Designing a Minibinder for Acyl Carrier Protein

The surface that this binder covers on its target, an acyl carrier protein from Bacillota, is a short helix and the loops nearby. Exposed leucine, valine and methionine side chains lie there among acidic residues.

The target sequence is MTFEKVAQILADYKGIDVAEVKPESTFTELGLDSLDTVELIMSIEDTFGVSIEMDENLKCVNDIVALIDAGK

The 94-residue binder starts as SPELERVRRYRRLLAELKEAAARADADRMEELLRPFGGEHAELMRALYQALPAMKEYVETDDEREKATDMRFVRLVFTAADWLLNEMEAEARAQ

The two are predicted to dock like this:
């Protein structure tokens, strides 16, 4: 269920259909810049009750899902 | 190269912003950012948002708002570190 929740948060943030969000979708492909990504991370942290750190390896939706699951 | 000099300027700025933020010195952060007011780089767009968050941190008595503001500031600095590493790598490849 983690992916589905993340995908819905992203879709709501960008105003797009959740079906357009794939696990391999990169933040760049979804049109997110670094500030957008910071705000998204904070929204996800609030939703899941976890802490997420940005790093060079955070490039796609699956990367966030993995961090959420590791932080539980 | 002009690209590497830009990266060096931004690294100096980020280091000073981090020191000012550790002291909750929003006035210093504003002073540090003022010379960069015309720059449109993705990094600068993010760094400029750290200032209003720090101002709110200083002004609010709500501990949850303080925590949110400081979390935002710290995440912006983390993103800035990553962007600078990419910018430097790209500049060195030229």
């Amino acid at each position: 269920m983690t992916f589905e929740k993340v995908a819905q948060i992203l879709a709501d943030y960008k105003g797009i259909d959740v079906a357009e969000v794939k696990p391999e979708s990169t933040f760049t492909e979804l049109g997110l810049d670094s500030l957008d990504t910071v705000e998204l991370i904070m929204s996800i942290e609030d939703t899941f009750g976890v802490s997420i750190e940005m790093d060079e390896n955070l490039k796609c939706v699956n990367d966030i899902v993995a961090l959420i699951d590791a932080g539980k | 190269s002009p690209e590497l000099e830009r990266v060096r300027r931004y690294r100096r700025l980020l280091a000073e912003l981090k020191e000012a933020a550790a002291r909750a010195d929003a006035d210093r952060m504003e002073e540090l950012l003022r010379p960069f007011g015309g720059e449109h780089a993705e990094l600068m767009r993010a760094l400029y948002q750290a200032l209003p968050a720090m101002k709110e941190y200083v002004e609010t008595d709500d501990e949850r708002e303080k925590a949110t503001d400081m979390r935002f500031v710290r995440l912006v600095f983390t993103a800035a570190d990553w962007l600078l590493n990419e910018m430097e790598a790209e500049a060195r490849a030229q």

All structures and binding outcomes here are computed predictions, with no measurements behind them.

The binder meets the target with two helices. From helix 3, Glu42 hydrogen bonds to the target's Ser34, Arg45 pairs with Asp33, and Gln49 rests on Leu35. From helix 4, Arg71 pairs with the target's Glu45, Phe72 and Leu75 cover Val38 and Met42, and Trp82 and Asn85 reach the loop around Glu56. Each mutant is built on the current lead, initially this design, and compared with it.

The first mutant changes Thr68 to Arg in helix 4, and it looks like a better binder in the prediction. Threonine only grazes the target's Met42. Arginine lies along that methionine and forms a salt bridge with the target's Asp46. The gain plausibly comes from a side chain whose hydrocarbon stem suits a nonpolar surface and whose charged tip reaches the acid beyond. This mutant becomes the current lead.

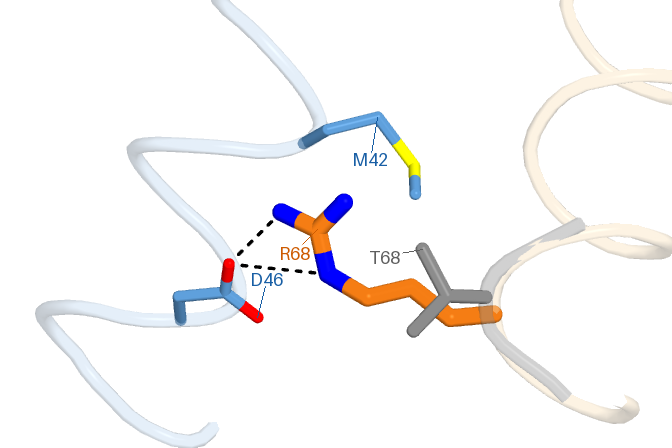
Thr68 to Arg beside the target's Met42 and Asp46, with the old side chain in gray, the new one in orange and target residues in blue. Only one of the repeated predictions is pictured each time, with dashes for its possible hydrogen bonds; the text counts only contacts that most of the models share.

If Glu16 is changed to Arg in helix 1, predicted binding is far poorer. The glutamate has no lasting contact with the target, yet the mutant cannot be placed reliably on it. The contacts offer no explanation, though reversing a charge might disturb the binder's own fold. The mutation is dropped.

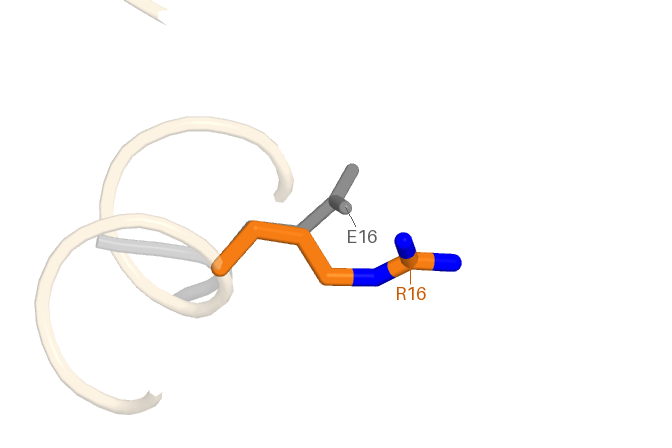
Glu16 to Arg overlaid on the earlier pose, with no target residue close enough to draw.

With Ala46 to Leu, Gln49 to Gly and Leu51 to Asn together in helix 3, the binder is predicted to outperform the current lead. Alanine scarcely reaches the target's Leu35, whereas leucine sits against both Ser34 and Leu35. Glycine gives up most of the glutamine's contact with Leu35, and position 51 stays off the interface. The binder's Phe72 also trades the target's Leu35 for Glu39. Nonpolar contact from Leu46 is a reasonable source of the gain, but this mutant cannot apportion credit. All three mutations are carried forward.

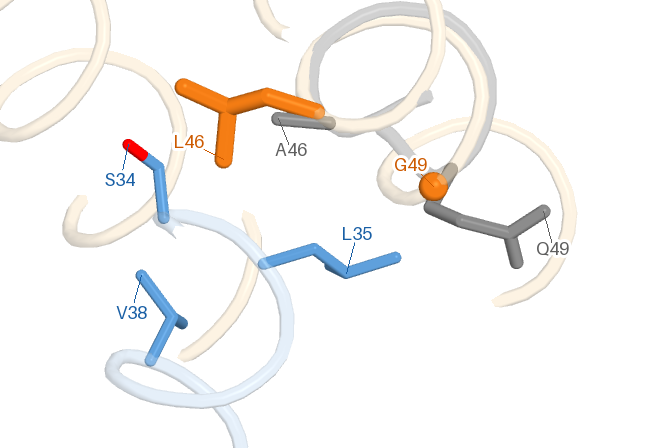
Ala46 to Leu and Gln49 to Gly near the target's Ser34, Leu35 and Val38.

Given Arg71 to Tyr in helix 4, the model expects diminished binding. Arginine lies on the target's Met42, forms a salt bridge with Glu45 and hydrogen bonds to the backbone of Ile52. Tyrosine keeps Met42 and hydrogen bonds to Glu45, but loses the charge pairing and the backbone bond, while the binder's Leu75 slips off the target's Ile41. A neutral ring seems a poor substitute for a flexible cation here, so Arg71 stays.

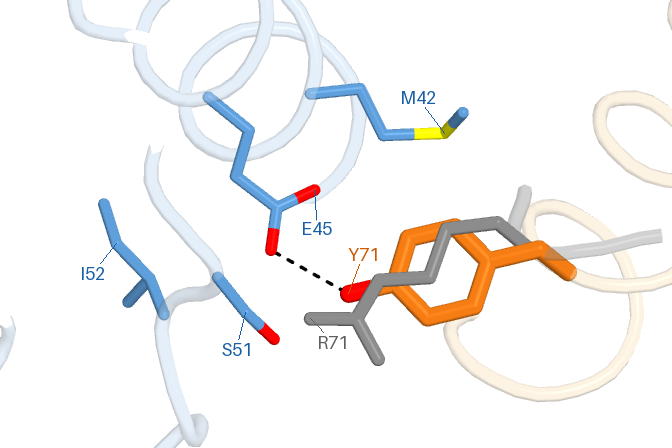
Arg71 to Tyr among the target's Met42, Glu45, Ser51 and Ile52.

Combining Leu17 to Val, Leu75 to Arg and Trp82 to Arg probably lowers affinity, according to the model. Position 17, in helix 1, is away from the target. Leu75 covers the target's Val38, Ile41, Met42 and Met54. Arginine there keeps only the methionines and reaches Glu45 and the Ile52 backbone, a backbone bond that the binder's Arg71 loses as it gains one to the target's Ser51. Trp82 spans the target's Met54, Asp55 and Glu56, while its replacement touches Asp55 and bonds to the Met54 backbone. Crowding arginines around the same partners may be costly, but no single mutation can be blamed. None is kept.

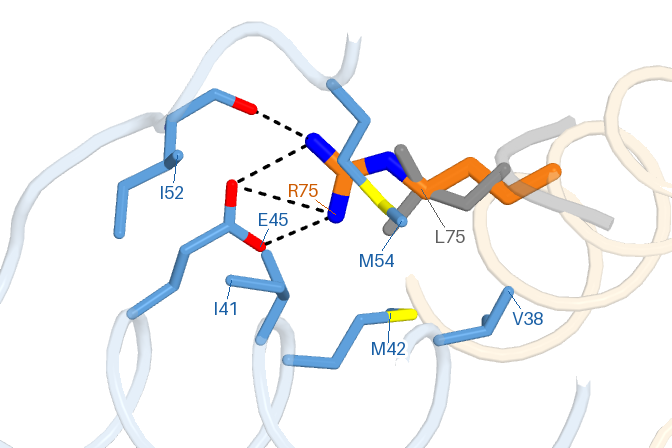
Leu75 to Arg with the target's Val38, Ile41, Met42, Glu45, Ile52 and Met54.

The mutant carrying Leu46 to Ala, Arg68 to Asn and Trp82 to Leu looks like a far worse binder in the prediction. In the lead, these positions meet the target at Ser34 and Leu35, at Met42 and Asp46, and along the loop from Met54 to Glu56, respectively. All three side chains shrink, one loses its charge, and no dependable complex emerges. Their separate effects cannot be read from this result, and the lead stands.

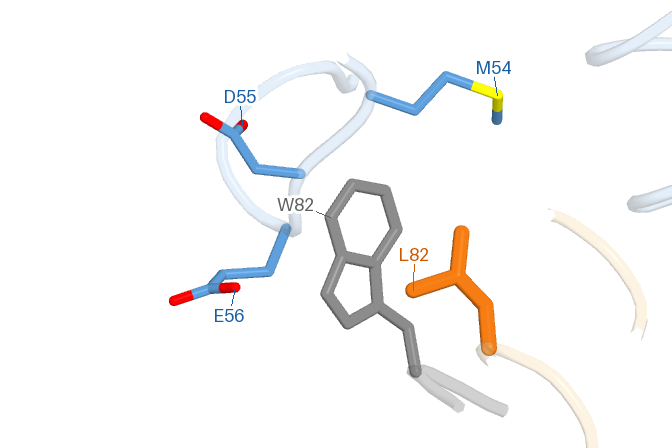
Trp82 to Leu beside the target's Met54, Asp55 and Glu56.

If Leu46 alone is changed to Gln, modelled binding is far poorer. Leucine fits against the target's Ser34 and Leu35, but with glutamine the binder finds no convincing position. An amide of similar size probably suits this spot badly because it must shed water to lie against a hydrocarbon side chain. Leu46 is retained.

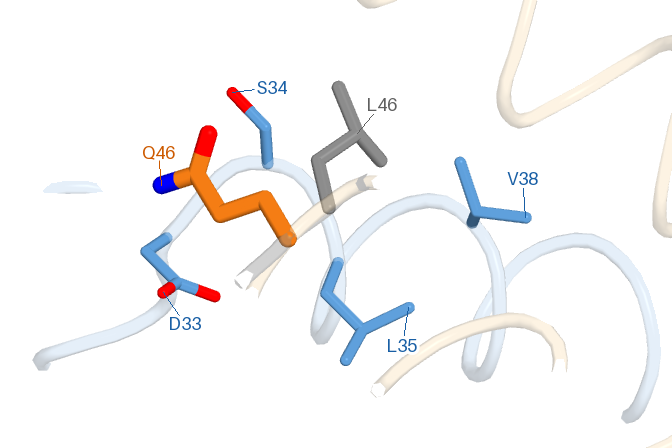
Leu46 to Gln overlaid on the earlier pose, near the target's Asp33, Ser34, Leu35 and Val38.

With Lys66 to Arg in helix 4, the binder is predicted to perform like the current lead. Neither side chain holds a contact with the target, and the charge is conserved, so there is little reason for a difference. The lead keeps its lysine.

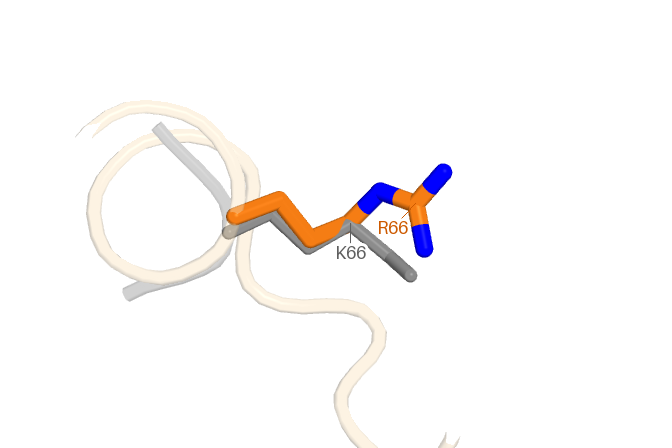
Lys66 to Arg, with no target residue close enough to draw.

Given Arg71 to Phe, Leu83 to Phe and Asn85 to Thr, all in helix 4, the model expects greatly diminished binding. In the lead, Leu83 only brushes the target's Ser34, and Asn85 its Glu56. Phenylalanine at 71 can make neither the salt bridge to the target's Glu45 nor the bond to Ile52, and the mutant's placement is uncertain. That agrees with the tyrosine result, although the other mutations may contribute. The set is discarded.

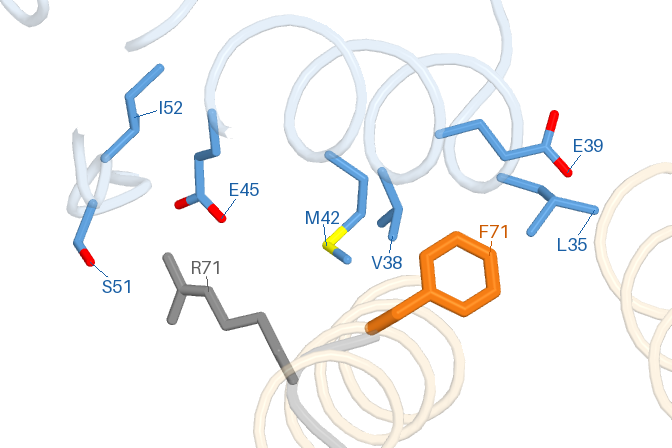
Arg71 to Phe overlaid on the earlier pose, with target residues including Met42, Glu45 and Ile52.

Per the model, Glu42 to Trp in helix 3 probably lowers affinity. Glutamate nestles against the target's Asp33 and Ser34, hydrogen bonding to both the backbone and the side chain of the serine. Tryptophan makes no persistent contact at all. Even on an acidic target, a carboxylate can apparently be useful where hydrogen bond donors await it. Glu42 remains.

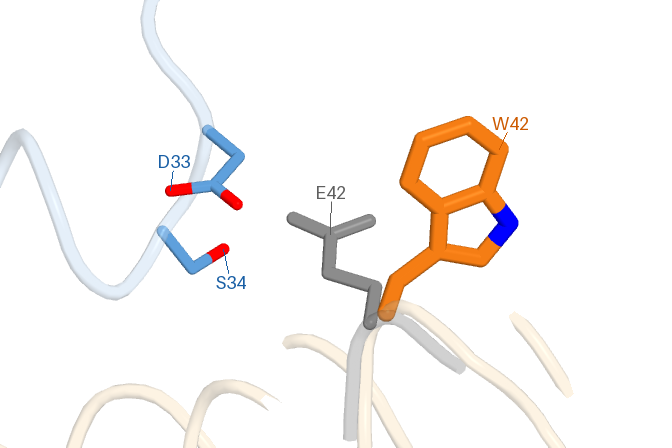
Glu42 to Trp beside the target's Asp33 and Ser34.

The mutant with Trp82 to Leu on its own looks like a better binder in the prediction. Leucine touches the same target residues as tryptophan, Met54, Asp55 and Glu56, and the binder's Ala79 now meets Met54 too. The smaller side chain may let helix 4 settle closer to the loop. This suggests that the earlier triple mutant containing Leu82 suffered from its changes at 46 or 68. The new mutant becomes the current lead.

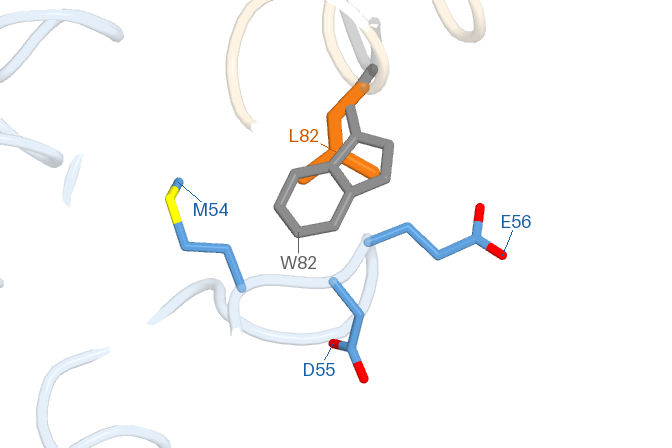
Trp82 to Leu against the target's Met54, Asp55 and Glu56.

If Leu75 is changed to Ala, predicted binding is comparable. Alanine loses the target's Ile41 and only skims Val38, Met42 and Met54. Elsewhere, the binder's Arg71 exchanges its bond to the target's Ile52 for a salt bridge with Asp46, and Thr78 replaces Ala79 against the target's Met54. These adjustments may offset the lost surface, showing that a well-connected residue need not be essential. The lead is unchanged.

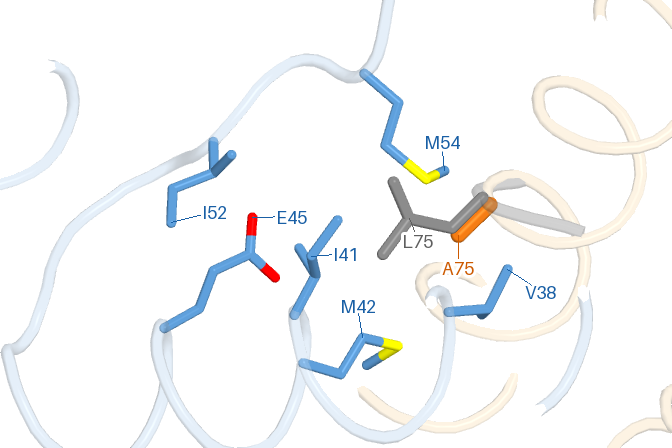
Leu75 to Ala facing the target's Val38, Ile41, Met42 and Met54.

With Glu86 to Phe in helix 4, the binder is expected to perform like the current lead. Glutamate forms a salt bridge with the target's Lys59, and phenylalanine makes no stable contact in its place. An ion pair at the rim, probably exposed to water, seems to add little. The mutation is not adopted.

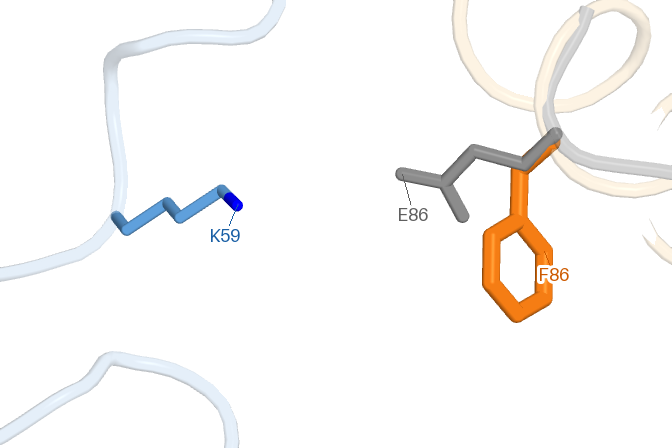
Glu86 to Phe near the target's Lys59.

Given Arg45 to Met, Leu46 to Phe and Phe72 to Leu, the model expects sharply diminished binding. Arg45 pairs with the target's Asp33 and Asp36 and leans on Leu35, all of which methionine abandons. Phe46 keeps the target's Ser34 but not Leu35, and Leu72 keeps Met42 but not Val38 or Glu39. The binder's Glu42 also loses its packing on the target's Asp33 and Ser34 and its backbone bond. Helix 3 appears to lose much of its grip, though the individual causes are unresolved. The lead stands.

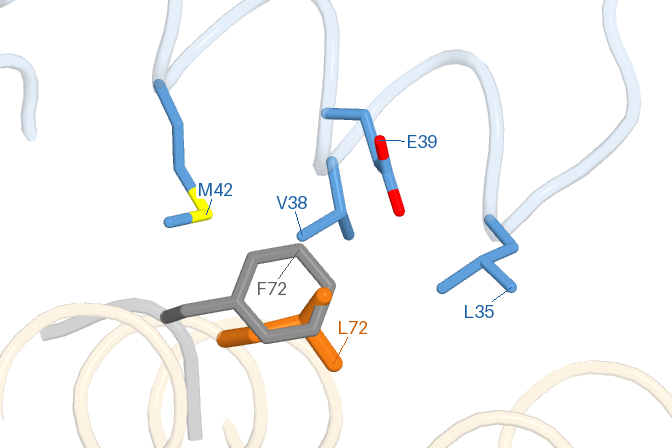
Phe72 to Leu with the target's Leu35, Val38, Glu39 and Met42.

The combination of Leu46 to Val, Val76 to Tyr and Leu82 to Tyr probably lowers affinity greatly, according to the model. Valine still meets the target's Ser34 and Leu35. Tyr76 rests on the target's Leu35 and Val38, where valine hardly reached Val38, and Tyr82 adds a bond to the Met54 backbone. However, the binder's Arg45 loses the target's Asp36, and Phe72 loses Val38 and Glu39. The added bulk may displace existing contacts, or valine may fit poorly. None of these mutations is kept.

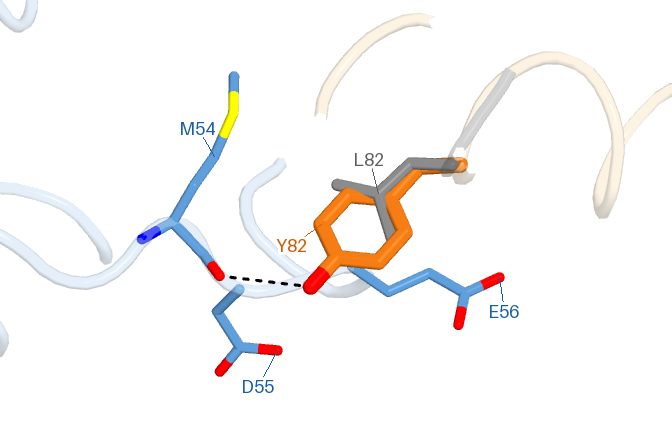
Leu82 to Tyr beside the target's Met54, Asp55 and Glu56.

The Leu46 to Ile mutant looks like a far worse binder in the prediction. Isoleucine still touches the target's Ser34 and Leu35, but the binder's Glu42 no longer presses against Ser34, and Ala79 leaves the target's Met54. These shifts hardly explain so large a drop. Isoleucine, like valine, branches next to the backbone, which may spoil the fit or strain the helix. Leucine stays.

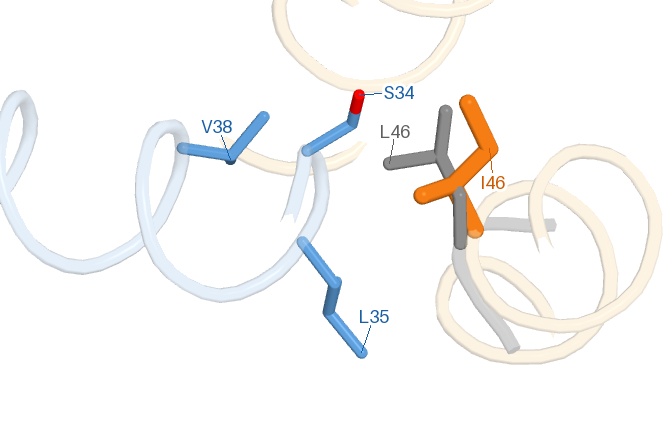
Leu46 to Ile near the target's Ser34, Leu35 and Val38.

If Phe72 is changed to Ile, modelled binding is comparable. The ring covers the target's Val38, Glu39 and Met42, while isoleucine meets only Met42. The ring's extra reach thus seems dispensable, which points to helix 3 as the likelier trouble in the earlier mutant containing Leu72. The lead keeps Phe72.

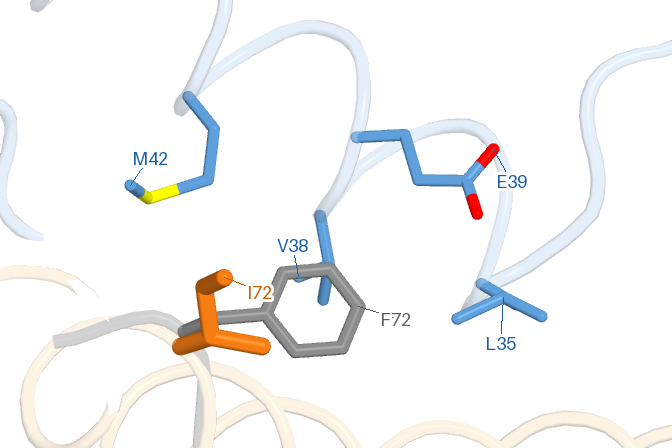
Phe72 to Ile with the target's Leu35, Val38, Glu39 and Met42.

With Leu75 to Asn, the binder is predicted to perform like the current lead. Asparagine keeps the target's Met54 but loses Val38, Ile41 and Met42, and the binder's Thr78 again takes over from Ala79 at Met54. As with alanine, a neighbor may compensate for the smaller side chain. The mutation is not taken up.

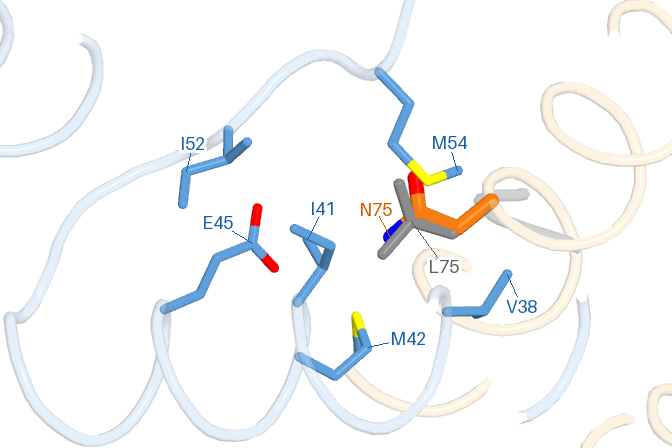
Leu75 to Asn facing the target's Val38, Ile41, Met42 and Met54.

The best design overall carries Ala46 to Leu, Gln49 to Gly, Leu51 to Asn, Thr68 to Arg and Trp82 to Leu. It is predicted to bind far better than the starting design, with a confidently modelled interface.

Its sequence is SPELERVRRYRRLLAELKEAAARADADRMEELLRPFGGEHAELMRLLYGANPAMKEYVETDDEREKARDMRFVRLVFTAADLLLNEMEAEARAQ

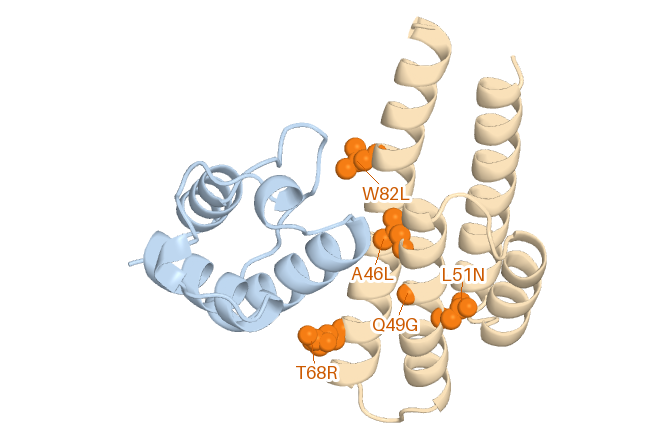
The final complex, with the target in pale blue, the binder in pale orange and side chains that differ from the start as orange spheres.

For this target, the predictions favor nonpolar contact flanked by well-placed charges. On binder helix 3, they favor leucine at 46 against the target's Ser34 and Leu35, and glutamate at 42 to hydrogen bond with Ser34. Arg45 pairs with the target's Asp33 and Asp36, although its contribution is not isolated. On helix 4, they favor arginines at 68 and 71, which cross the target's Met42 to reach Asp46 and Glu45, and leucine over tryptophan at 82, against the Met54 loop. Positions 72, 75 and 86 are more forgiving, accepting isoleucine, alanine or asparagine, and phenylalanine, respectively.

The predictions argue against glutamine or isoleucine at binder position 46, aromatic rings at 42 or 71, and arginine at 16, even though that position lies away from the target.